Target, a tail terminator protein (possibly one domain of it): MAQRLEFHNKLVEALGSRNVYFQPPESVQLTYPCIVYERSRADSKFGDNTNWMYTPRYSVTLISRNPDEPVLDVLADMPMSTFERHFVSHNLHHDVFNIYQGV
Starting binder, a nanobody: EVQLVESGGGLVQPGGSLRLSCTTSTSIFNLDLIGWYRQAPGKQRELVASILNGRFLIYADSMKGRFTISRDNARNTVFLEMNNLTTEDTAVYYCNAFAPGRGSDVDEYWGQGTQVTVSS

The predicted pose of the binder on its target:
């Protein structure tokens, strides 16, 4: 199924580089700025409409030494994107978004 | 509130190895980031390695290849395996974590630190 690869390519376009990692293995060395994303651990429960169950949700983290990365505006403006939180660890800024991929 | 307890520090000879442990009071999957920092005398605290979202491993460039971070999610424990130690690795090693707080807030936690001394 190509949905994740379409989403991956959108993140690459947003970042302007190939430093985009889906649930990477332990050996991957990051270069910054980068995006690390994973399928959300939170599952959406649906009442009566099973179509809602197939909208994948991704936790998307931008990691950068620059607090004002232009990609932040792009991620915030993506359809069904919600900013969750920001934190700084060792001069690396982490911005966490939840983004639904689908409609 | 998250509590972090380090263990495993001590005295070791150059070329030796140590394994540090950090046990958390919550699931590692509840933490945005958990990892190891160190501070040598007279120096700033520096990143050694961390785990993003309980899954992705991050290493400081200078630590790559000698130090390995790992976890045991069932025991809420993060490990730092340190190999081929030199006197320059002498420092207090701290466990550090970031967890979601209220709203968009993120809370930061530190352990008490564990001393690693590399000396012949």
């Amino acid at each position: 199924m190509a949905q994740r690869l379409e989403f991956h390519n959108k993140l690459v376009e947003a970042l302007g580089s190939r430093n985009v990692y889906f649930q990477p293995p332990e050996s991957v060395q990051l270069t910054y700025p980068c995006i690390v994303y994973e399928r959300s651990r939170a599952d959406s429960k649906f009442g009566d409409n099973t179509n809602w169950m197939y909208t994948p949700r991704y936790s998307v983290t931008l990691i950068s030494r620059n607090p004002d990365e232009p990609v932040l505006d792009v991620l915030a403006d993506m359809p069904m994107s919600t900013f969750e939180r920001h934190f700084v660890s060792h001069n690396l800024h982490h911005d966490v978004f939840n983004i639904y991929q689908g409609v | 509130e998250v509590q972090l307890v380090e263990s495993g520090g001590g005295l070791v000879q150059p070329g030796g190895s140590l394994r540090l442990s950090c046990t958390t009071s919550t699931s590692i999957f509840n933490l945005d980031l958990i990892g190891w920092y160190r501070q040598a005398p007279g120096k700033q605290r520096e990143l050694v390695a961390s785990i993003l979202n309980g899954r992705f491993l991050i290493y400081a460039d200078s630590m790559k290849g000698r130090f390995t971070i790992s976890r045991d999610n069932a025991r809420n424990t993060v490990f730092l395996e340190m190999n081929n130690l030199t006197t320059e690795d002498t420092a207090v090693y701290y466990c550090n974590a970031f967890a979601p707080g209220r709203g968009s807030d993120v809370d930061e936690y530190w352990g008490q630190g564990t001393q690693v001394t590399v000396s012949s």

Tail terminator proteins cap the tails of many long-tailed phages. The structures here are computed, and every verdict on binding comes from a model's prediction of the interface, not from a measurement. Residues are numbered sequentially along each chain.

The site on the target mixes grease and charge. Val28, Leu30, Val36, Ile63 and Phe87 offer nonpolar surface, while Glu26, Glu38 and Arg85 carry charges that a binder can pair with. In the starting nanobody, CDR1 places Asp32 and Leu33 against the target's Arg85 and Phe87. CDR2 brings Arg55 to the target's Glu38, Phe56 to a pocket lined by Pro24, Val28, Leu30 and Val36, and Leu57 to Glu26. CDR3 adds Phe98, Pro100, Ser104 and Val106 around the target strand from Glu84 to Ser89. In the framework, Arg71 forms a salt bridge with the target's Glu26, Tyr37 hydrogen-bonds to Ser89, and Leu47 rests on His90.

The first mutant, F29D/D32E, ranks lower than the parent, which here is the starting design. Both swaps are in CDR1. The binder's Phe29 has no steady contact with the target, but Asp32 forms a salt bridge with the target's Arg85 and packs against Phe87. Glu32 keeps the negative charge on a longer side chain, which may not fit the same spot. The mutant's pose is too uncertain to read its new contacts.

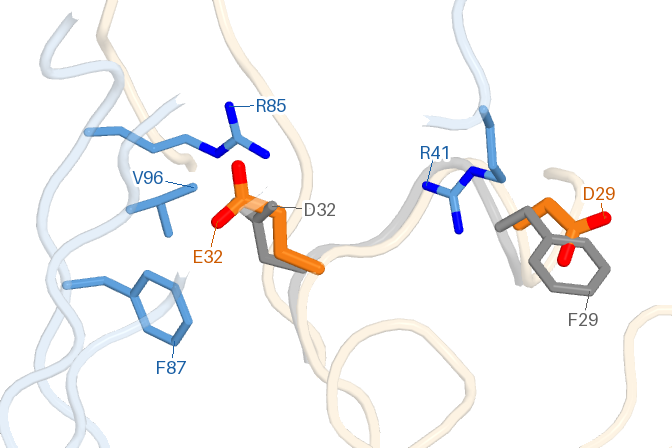
Close-up of F29D and D32E, laid onto the parent's pose, with the old side chains in gray, the new ones in orange and the target's Arg41, Arg85, Phe87 and Val96 in blue. Each close-up shows one of several predicted models, with close polar atoms joined by dashes; the discussion ignores those that don't recur across predictions.

Y59R/V106H, tried on the same parent, is expected to be a weaker binder. Tyr59, in CDR2, makes no steady contact, whereas Val106, in CDR3, packs on the target's Arg85 and Phe87. Histidine is more polar than valine and probably suits the greasy face of Phe87 less well. No trustworthy pose is available to show where either new side chain goes.

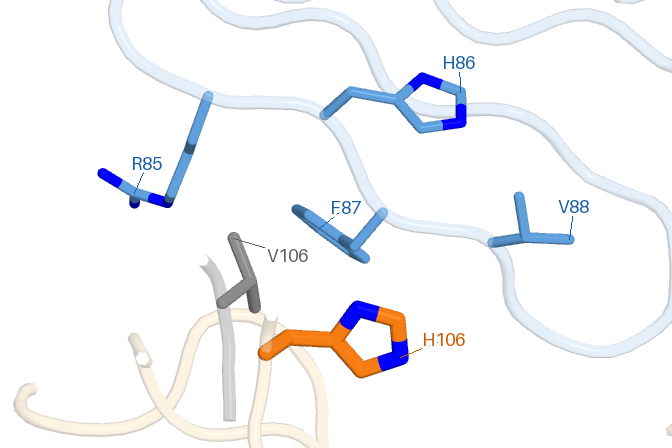
Close-up of V106H beside the target's Arg85, His86, Phe87 and Val88.

Next comes D32G/L33Y, again in CDR1 and again on the starting design, and it is predicted to diminish binding. Gly32 has no side chain to pair with the target's Arg85, so the parent's salt bridge cannot form. Leu33 packs on the target's Phe87 in the parent; what Tyr33 does instead is unclear, because the modelled pose is unreliable. The two effects cannot be separated.

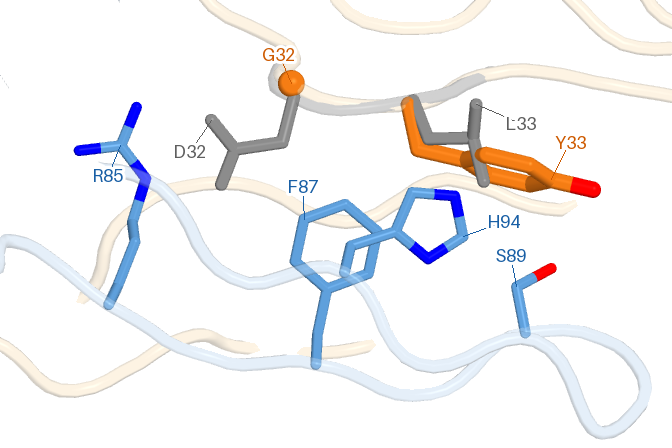
Close-up of D32G and L33Y, laid onto the parent's pose, with the target's Arg85, Phe87, Ser89 and His94.

N53R/S104T ranks higher than the starting design and becomes the new parent. In CDR2, Asn53 makes only marginal contact with the target's Glu38 and Thr61, while Arg53 forms a salt bridge with Glu38. That opposite-charge pairing is a likely source of the gain, although Arg53 also sits near the target's Arg85, a like charge. In CDR3, Ser104's side chain gives up its hydrogen bond to the backbone of the target's Glu84, and Thr104 packs on Phe83 and Glu84 instead. The swaps arrive together, so neither can claim the credit.

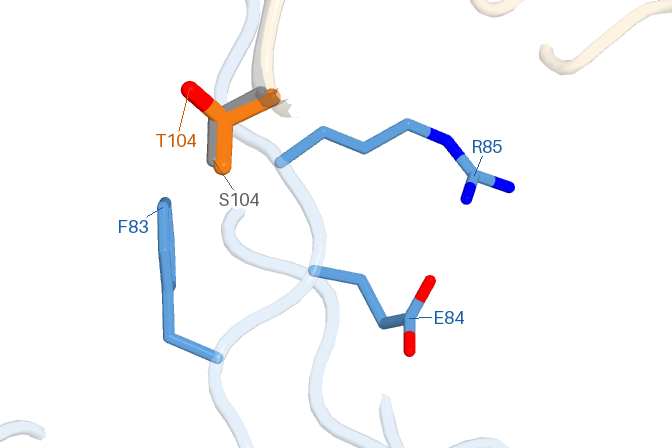
Close-up of S104T with the target's Phe83, Glu84 and Arg85.

On that parent, F56V/T104E is predicted to boost binding by a large margin, and it is carried forward. Phe56, in CDR2, packs on the target's Gln23, Pro24 and Val36; the smaller Val56 settles on Val28 and Leu30. Glu104 keeps the contacts Thr104 had, with Phe83 and Glu84. Elsewhere, the binder's Arg55 now packs on Gln23, and the backbone of Leu57 hydrogen-bonds to the backbone of Glu26, while Tyr37 loses its packing on His90. These changes don't fully explain so large a gain, nor do they show which swap matters more.

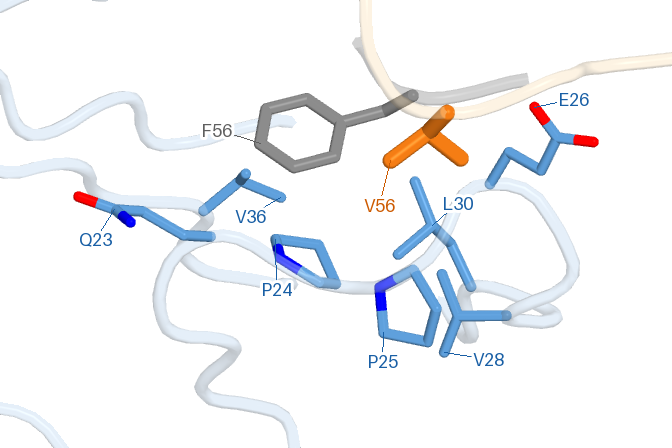
Close-up of F56V with the target's Gln23, Pro24, Pro25, Glu26, Val28, Leu30 and Val36.

L33S/L57N ranks far lower than this new parent. Leu33 packs on the target's Phe87, and Leu57 packs on Glu26 as well as making the backbone hydrogen bond there. Both swaps trade a greasy side chain for a polar one, which probably costs nonpolar contact. The mutant's pose is not dependable enough to confirm that.

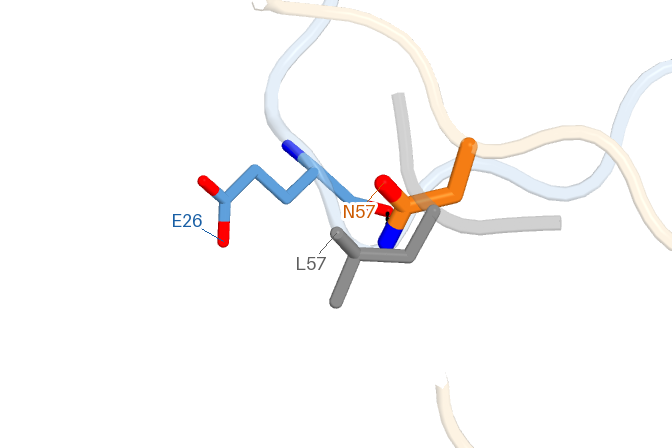
Close-up of L57N with the target's Glu26.

R53H/R55S is predicted to be strongly deleterious. In the parent, both arginines form salt bridges with the target's Glu38, and Arg53 also hydrogen-bonds to Ser59. His53 turns to Thr61, with a hydrogen bond and some packing, and Ser55 only grazes Glu26. Glu38 is left without either salt bridge, the likeliest reason for the drop. Packing of the binder's Leu52 on Ile63 and Val56 on Val28 also goes, as does Leu57's backbone bond to Glu26.

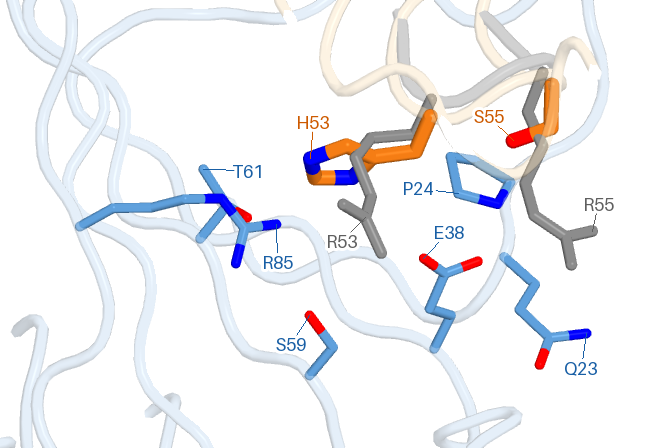
Close-up of R53H and R55S with the target's Gln23, Pro24, Glu38, Ser59, Thr61 and Arg85.

R53S/E104K is expected to be a much weaker binder than the parent. Ser53 is too short and uncharged to replace the salt bridge with the target's Glu38, which it scarcely meets. Lys104, by contrast, looks respectable: it still packs on Phe83 and Glu84, and its side chain gains a hydrogen bond to the backbone of Phe83. The backbone bond between the binder's Leu57 and Glu26 disappears. The contacts give no clear account of what Lys104 itself contributes.

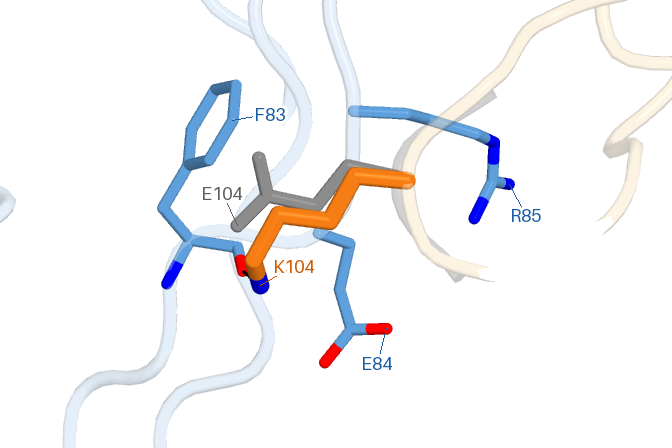
Close-up of E104K with the target's Phe83, Glu84 and Arg85.

L52A/R53K ranks lower than the parent, though not drastically so. Lys53 keeps the salt bridge with the target's Glu38 but loses the hydrogen bond to Ser59. Ala52 is a small stand-in for Leu52 and now only brushes Ile63 and His94, so lost nonpolar contact may be part of the cost. Some packing appears nearby, from the binder's Val56 to Val36, Leu57 to Ser27 and Ile58 to Leu92. In exchange, Val56 leaves Val28, and Leu57's backbone bond to Glu26 is lost.

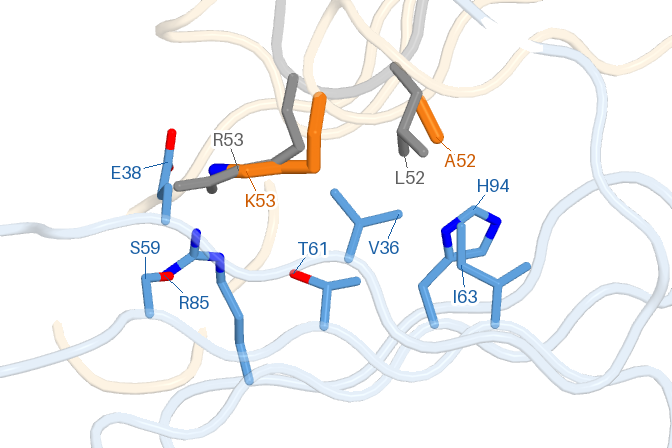
Close-up of L52A and R53K with the target's Val36, Glu38, Ser59, Thr61, Ile63, Arg85 and His94.

L33Y/L57F is predicted to diminish binding sharply. Both swaps put a bulkier aromatic ring where the parent has leucine: at position 33 against the target's Phe87, and at 57 against Glu26. The extra size may be hard to fit in an interface that is already packed. With no settled pose, that remains a guess.

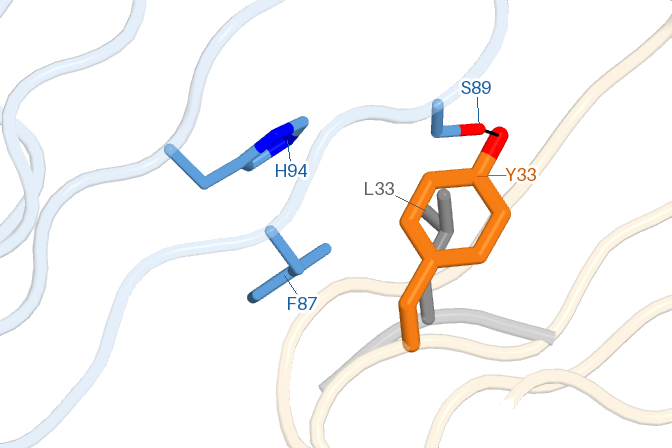
Close-up of L33Y with the target's Phe87, Ser89 and His94.

V56Y/V106I ranks far below the parent. Val56 packs on the target's Val28 and Leu30, and Tyr56 is both larger and more polar, which may suit that greasy spot poorly. Ile106 is a gentler change from Val106, which packs on Arg85 and Phe87, and nothing in the chemistry alone marks it as harmful. The model does not settle on a pose for the pair.

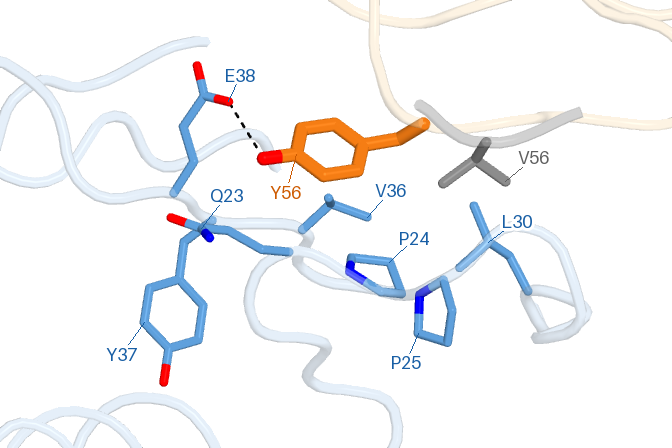
Close-up of V56Y with the target's Gln23, Pro24, Pro25, Leu30, Val36, Tyr37 and Glu38.

L33W/I58F is expected to bind much more weakly. Leu33 is the residue that packs on the target's Phe87, and tryptophan there is far larger, so crowding is a plausible cause. Ile58, in CDR2, has only slight contact with Tyr32 in the parent, which gives little basis for judging Phe58. The new contacts cannot be read with confidence.

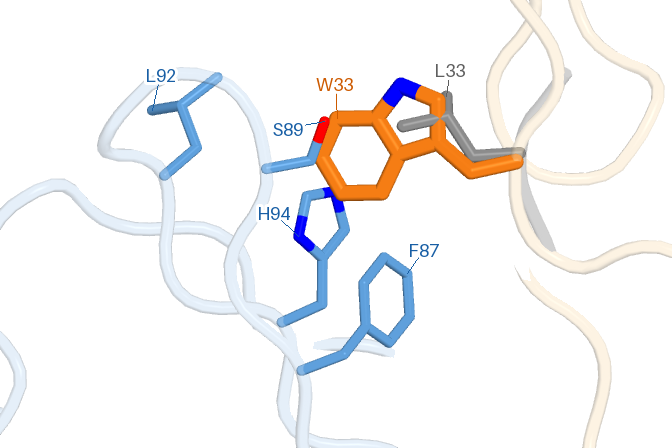
Close-up of L33W, laid onto the parent's pose, with the target's Phe87, Ser89, Leu92 and His94.

R55V/P100L is predicted to be highly deleterious. Arg55 forms a salt bridge with the target's Glu38 and packs on Gln23; valine has no charge to offer Glu38, a likely part of the loss. Pro100, in CDR3, packs on Arg85, and how Leu100 would compare is unknown because the pose is not reliable.

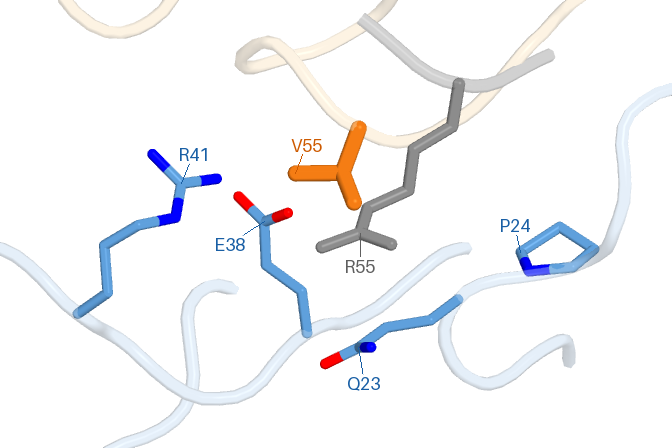
Close-up of R55V with the target's Gln23, Pro24, Glu38 and Arg41.

L57Y/F98Y ranks lower than the parent by a plain but not extreme step, even though its new contacts look attractive. Tyr57 packs on the target's Leu30, Ile63 and His94 and hydrogen-bonds to His94. Tyr98 keeps Phe98's packing on Phe87 and Ser89, and its side chain adds a hydrogen bond to the backbone of Val88. Arg55 also gains a hydrogen bond to the backbone of Pro24, while Val56 packs on Glu26 and Ile58 on His90. Against this, Val56 leaves Val28 and Leu30, Leu52 leaves Ile63, and the backbone bond from position 57 to Glu26 is gone. The lost nonpolar packing may outweigh the gains.

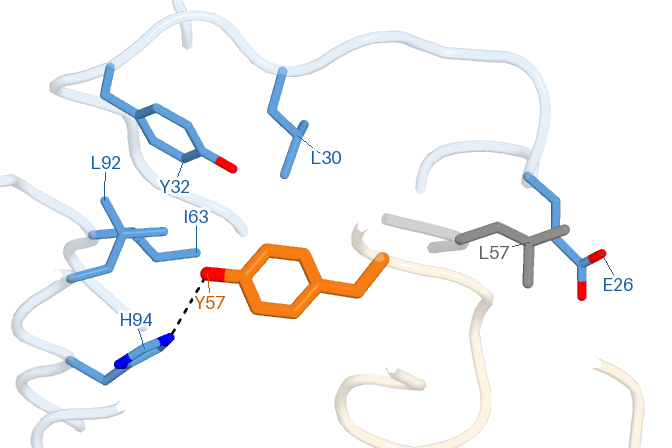
Close-up of L57Y with the target's Glu26, Leu30, Tyr32, Ile63, Leu92 and His94.

V56S/F98L is predicted to weaken binding greatly. Ser56 is small and polar where Val56 packs on the target's Val28 and Leu30, so it probably gives up nonpolar contact. Leu98 stays greasy but lacks the aromatic ring that Phe98 lays against Phe87 and Ser89. The uncertain pose leaves the two swaps' shares unresolved.

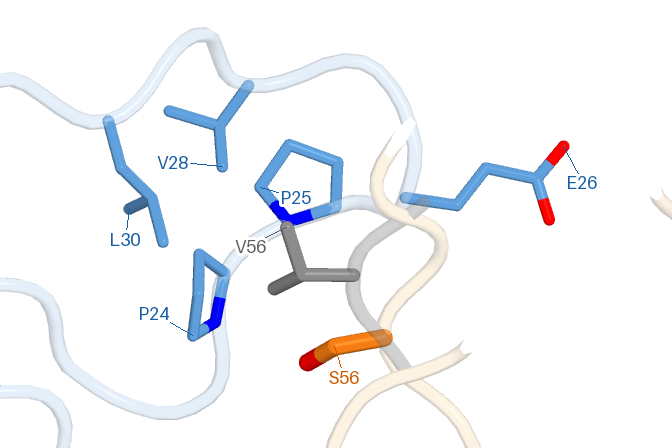
Close-up of V56S, laid onto the parent's pose, with the target's Pro24, Pro25, Glu26, Val28 and Leu30.

R55D/V106I ranks far lower than the parent. Asp55 reverses the charge facing the target's Glu38, turning an attractive pairing into a likely repulsion. Val106 packs on Arg85 and Phe87, and Ile106 is only slightly larger, so its effect is harder to infer. The modelled pose is too unsure to help.

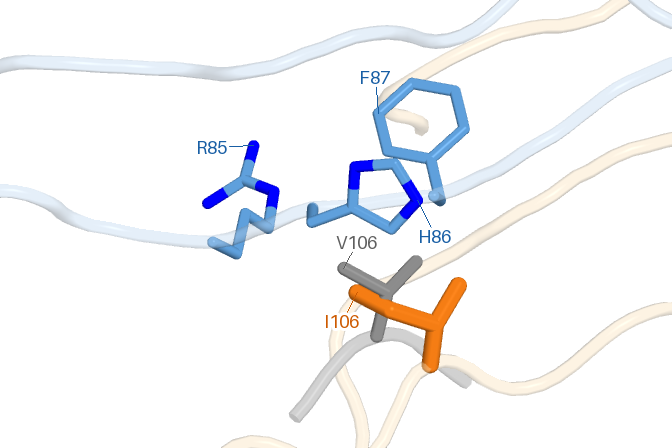
Close-up of V106I with the target's Arg85, His86 and Phe87.

D32H/R55L is expected to be a far weaker binder. It touches two salt bridges at once: the binder's Asp32 with the target's Arg85, and Arg55 with Glu38. Histidine cannot supply the negative charge of aspartate, and leucine has no charge at all, so both pairings are probably lost. No firm pose is available to check this.

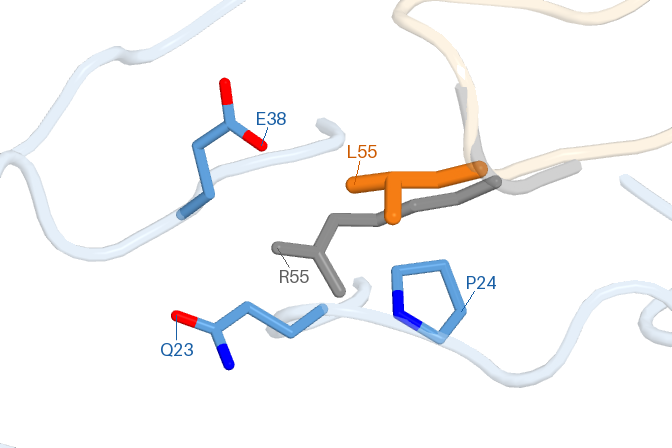
Close-up of R55L, laid onto the parent's pose, with the target's Gln23, Pro24 and Glu38.

D32V/L57N is also predicted to diminish binding severely. Val32 could offer some nonpolar contact to the target's Phe87, but not a charge for Arg85, which likely hurts. Asn57 puts a polar side chain where Leu57 packs on Glu26. The mutant's contacts are not resolved well enough to divide the blame.

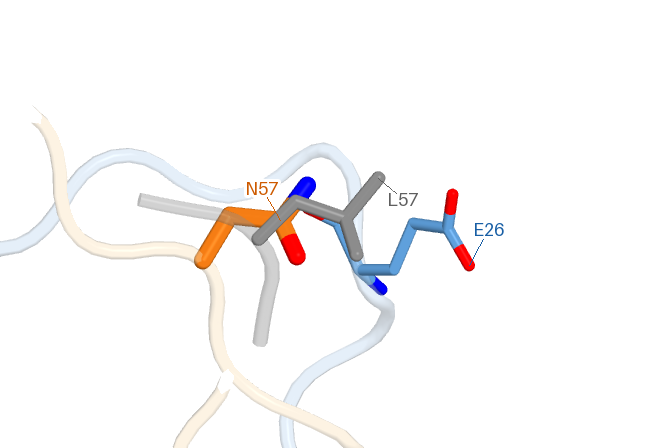
Close-up of L57N with the target's Glu26.

L52N/E104K ranks far below the parent, and the whole binder shifts in its modelled pose. Asn52 is more polar than Leu52 and only skims the target's Ile63, a probable loss of nonpolar contact. Lys104 hydrogen-bonds through its side chain to the backbone of Phe83 and packs on that residue, but no longer on Glu84. The binder's Val56 loses Val28, and Leu57 loses its backbone bond to Glu26.

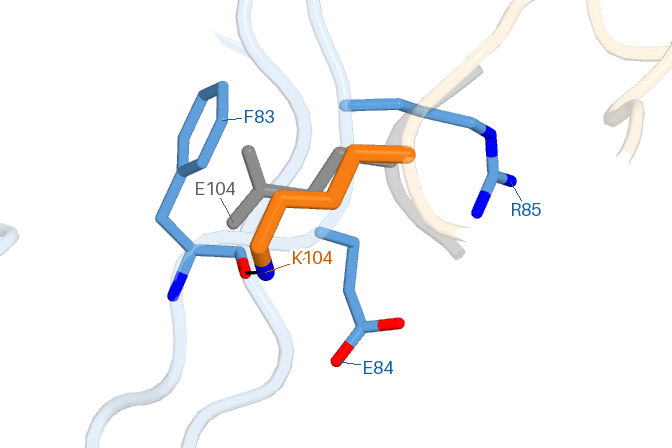
Close-up of E104K with the target's Phe83, Glu84 and Arg85.

The best design overall is therefore the parent from F56V/T104E. It differs from the starting nanobody by N53R, F56V and S104E, ranks far higher, and has a confidently predicted interface.

Final design: EVQLVESGGGLVQPGGSLRLSCTTSTSIFNLDLIGWYRQAPGKQRELVASILRGRVLIYADSMKGRFTISRDNARNTVFLEMNNLTTEDTAVYYCNAFAPGRGEDVDEYWGQGTQVTVSS

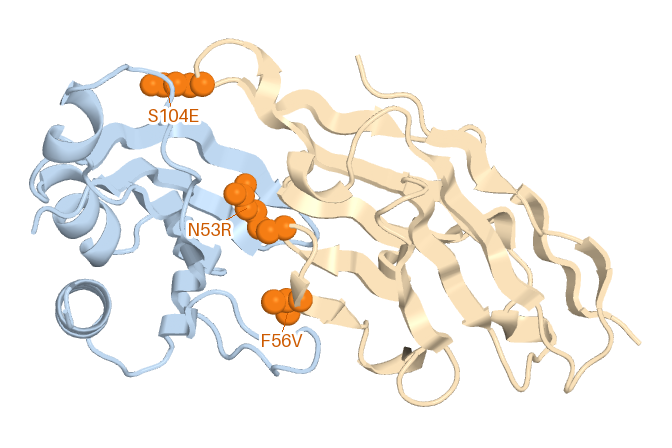
The whole final complex, with the target in pale blue, the binder in pale orange, and the side chains that differ from the start as orange spheres.

What does this target want from a binder? The predictions favor matched charges first. Arginines at binder positions 53 and 55 answer the target's Glu38, and every mutant that changes either one ranks lower, even when Lys53 keeps the salt bridge. Asp32 answers Arg85, and glutamate, glycine, histidine and valine all fare worse there. Arg71 pairs with Glu26, though no swap tests it.

Between the charges, the predictions favor nonpolar side chains of the right size. Leucine at 33 suits Phe87 better than serine, tyrosine or tryptophan does. Leucine at 52 covers Ile63, where alanine and asparagine make only light contact. Valine at 56 sits on Val28 and Leu30, and both tyrosine and serine rank far lower. Leucine at 57 is favored over asparagine, phenylalanine and tyrosine, and valine at 106 over histidine and isoleucine. Phenylalanine at 98 lies against Phe87 and Ser89, and neither tyrosine nor leucine improves on it. Pro100 rests on Arg85, and its one replacement, leucine, also ranks lower.

Position 104 is the least understood. Glutamate is part of the best design and both lysine mutants rank far lower, yet the contacts don't say why.

All of these lessons carry a caveat: every mutant changes two residues at once, so no single swap is proven helpful or harmful alone. Taken together, the predictions favor keeping the charge pairs intact, avoiding polar or oversized side chains in the greasy contacts, and not counting on a new hydrogen bond to make up for lost packing.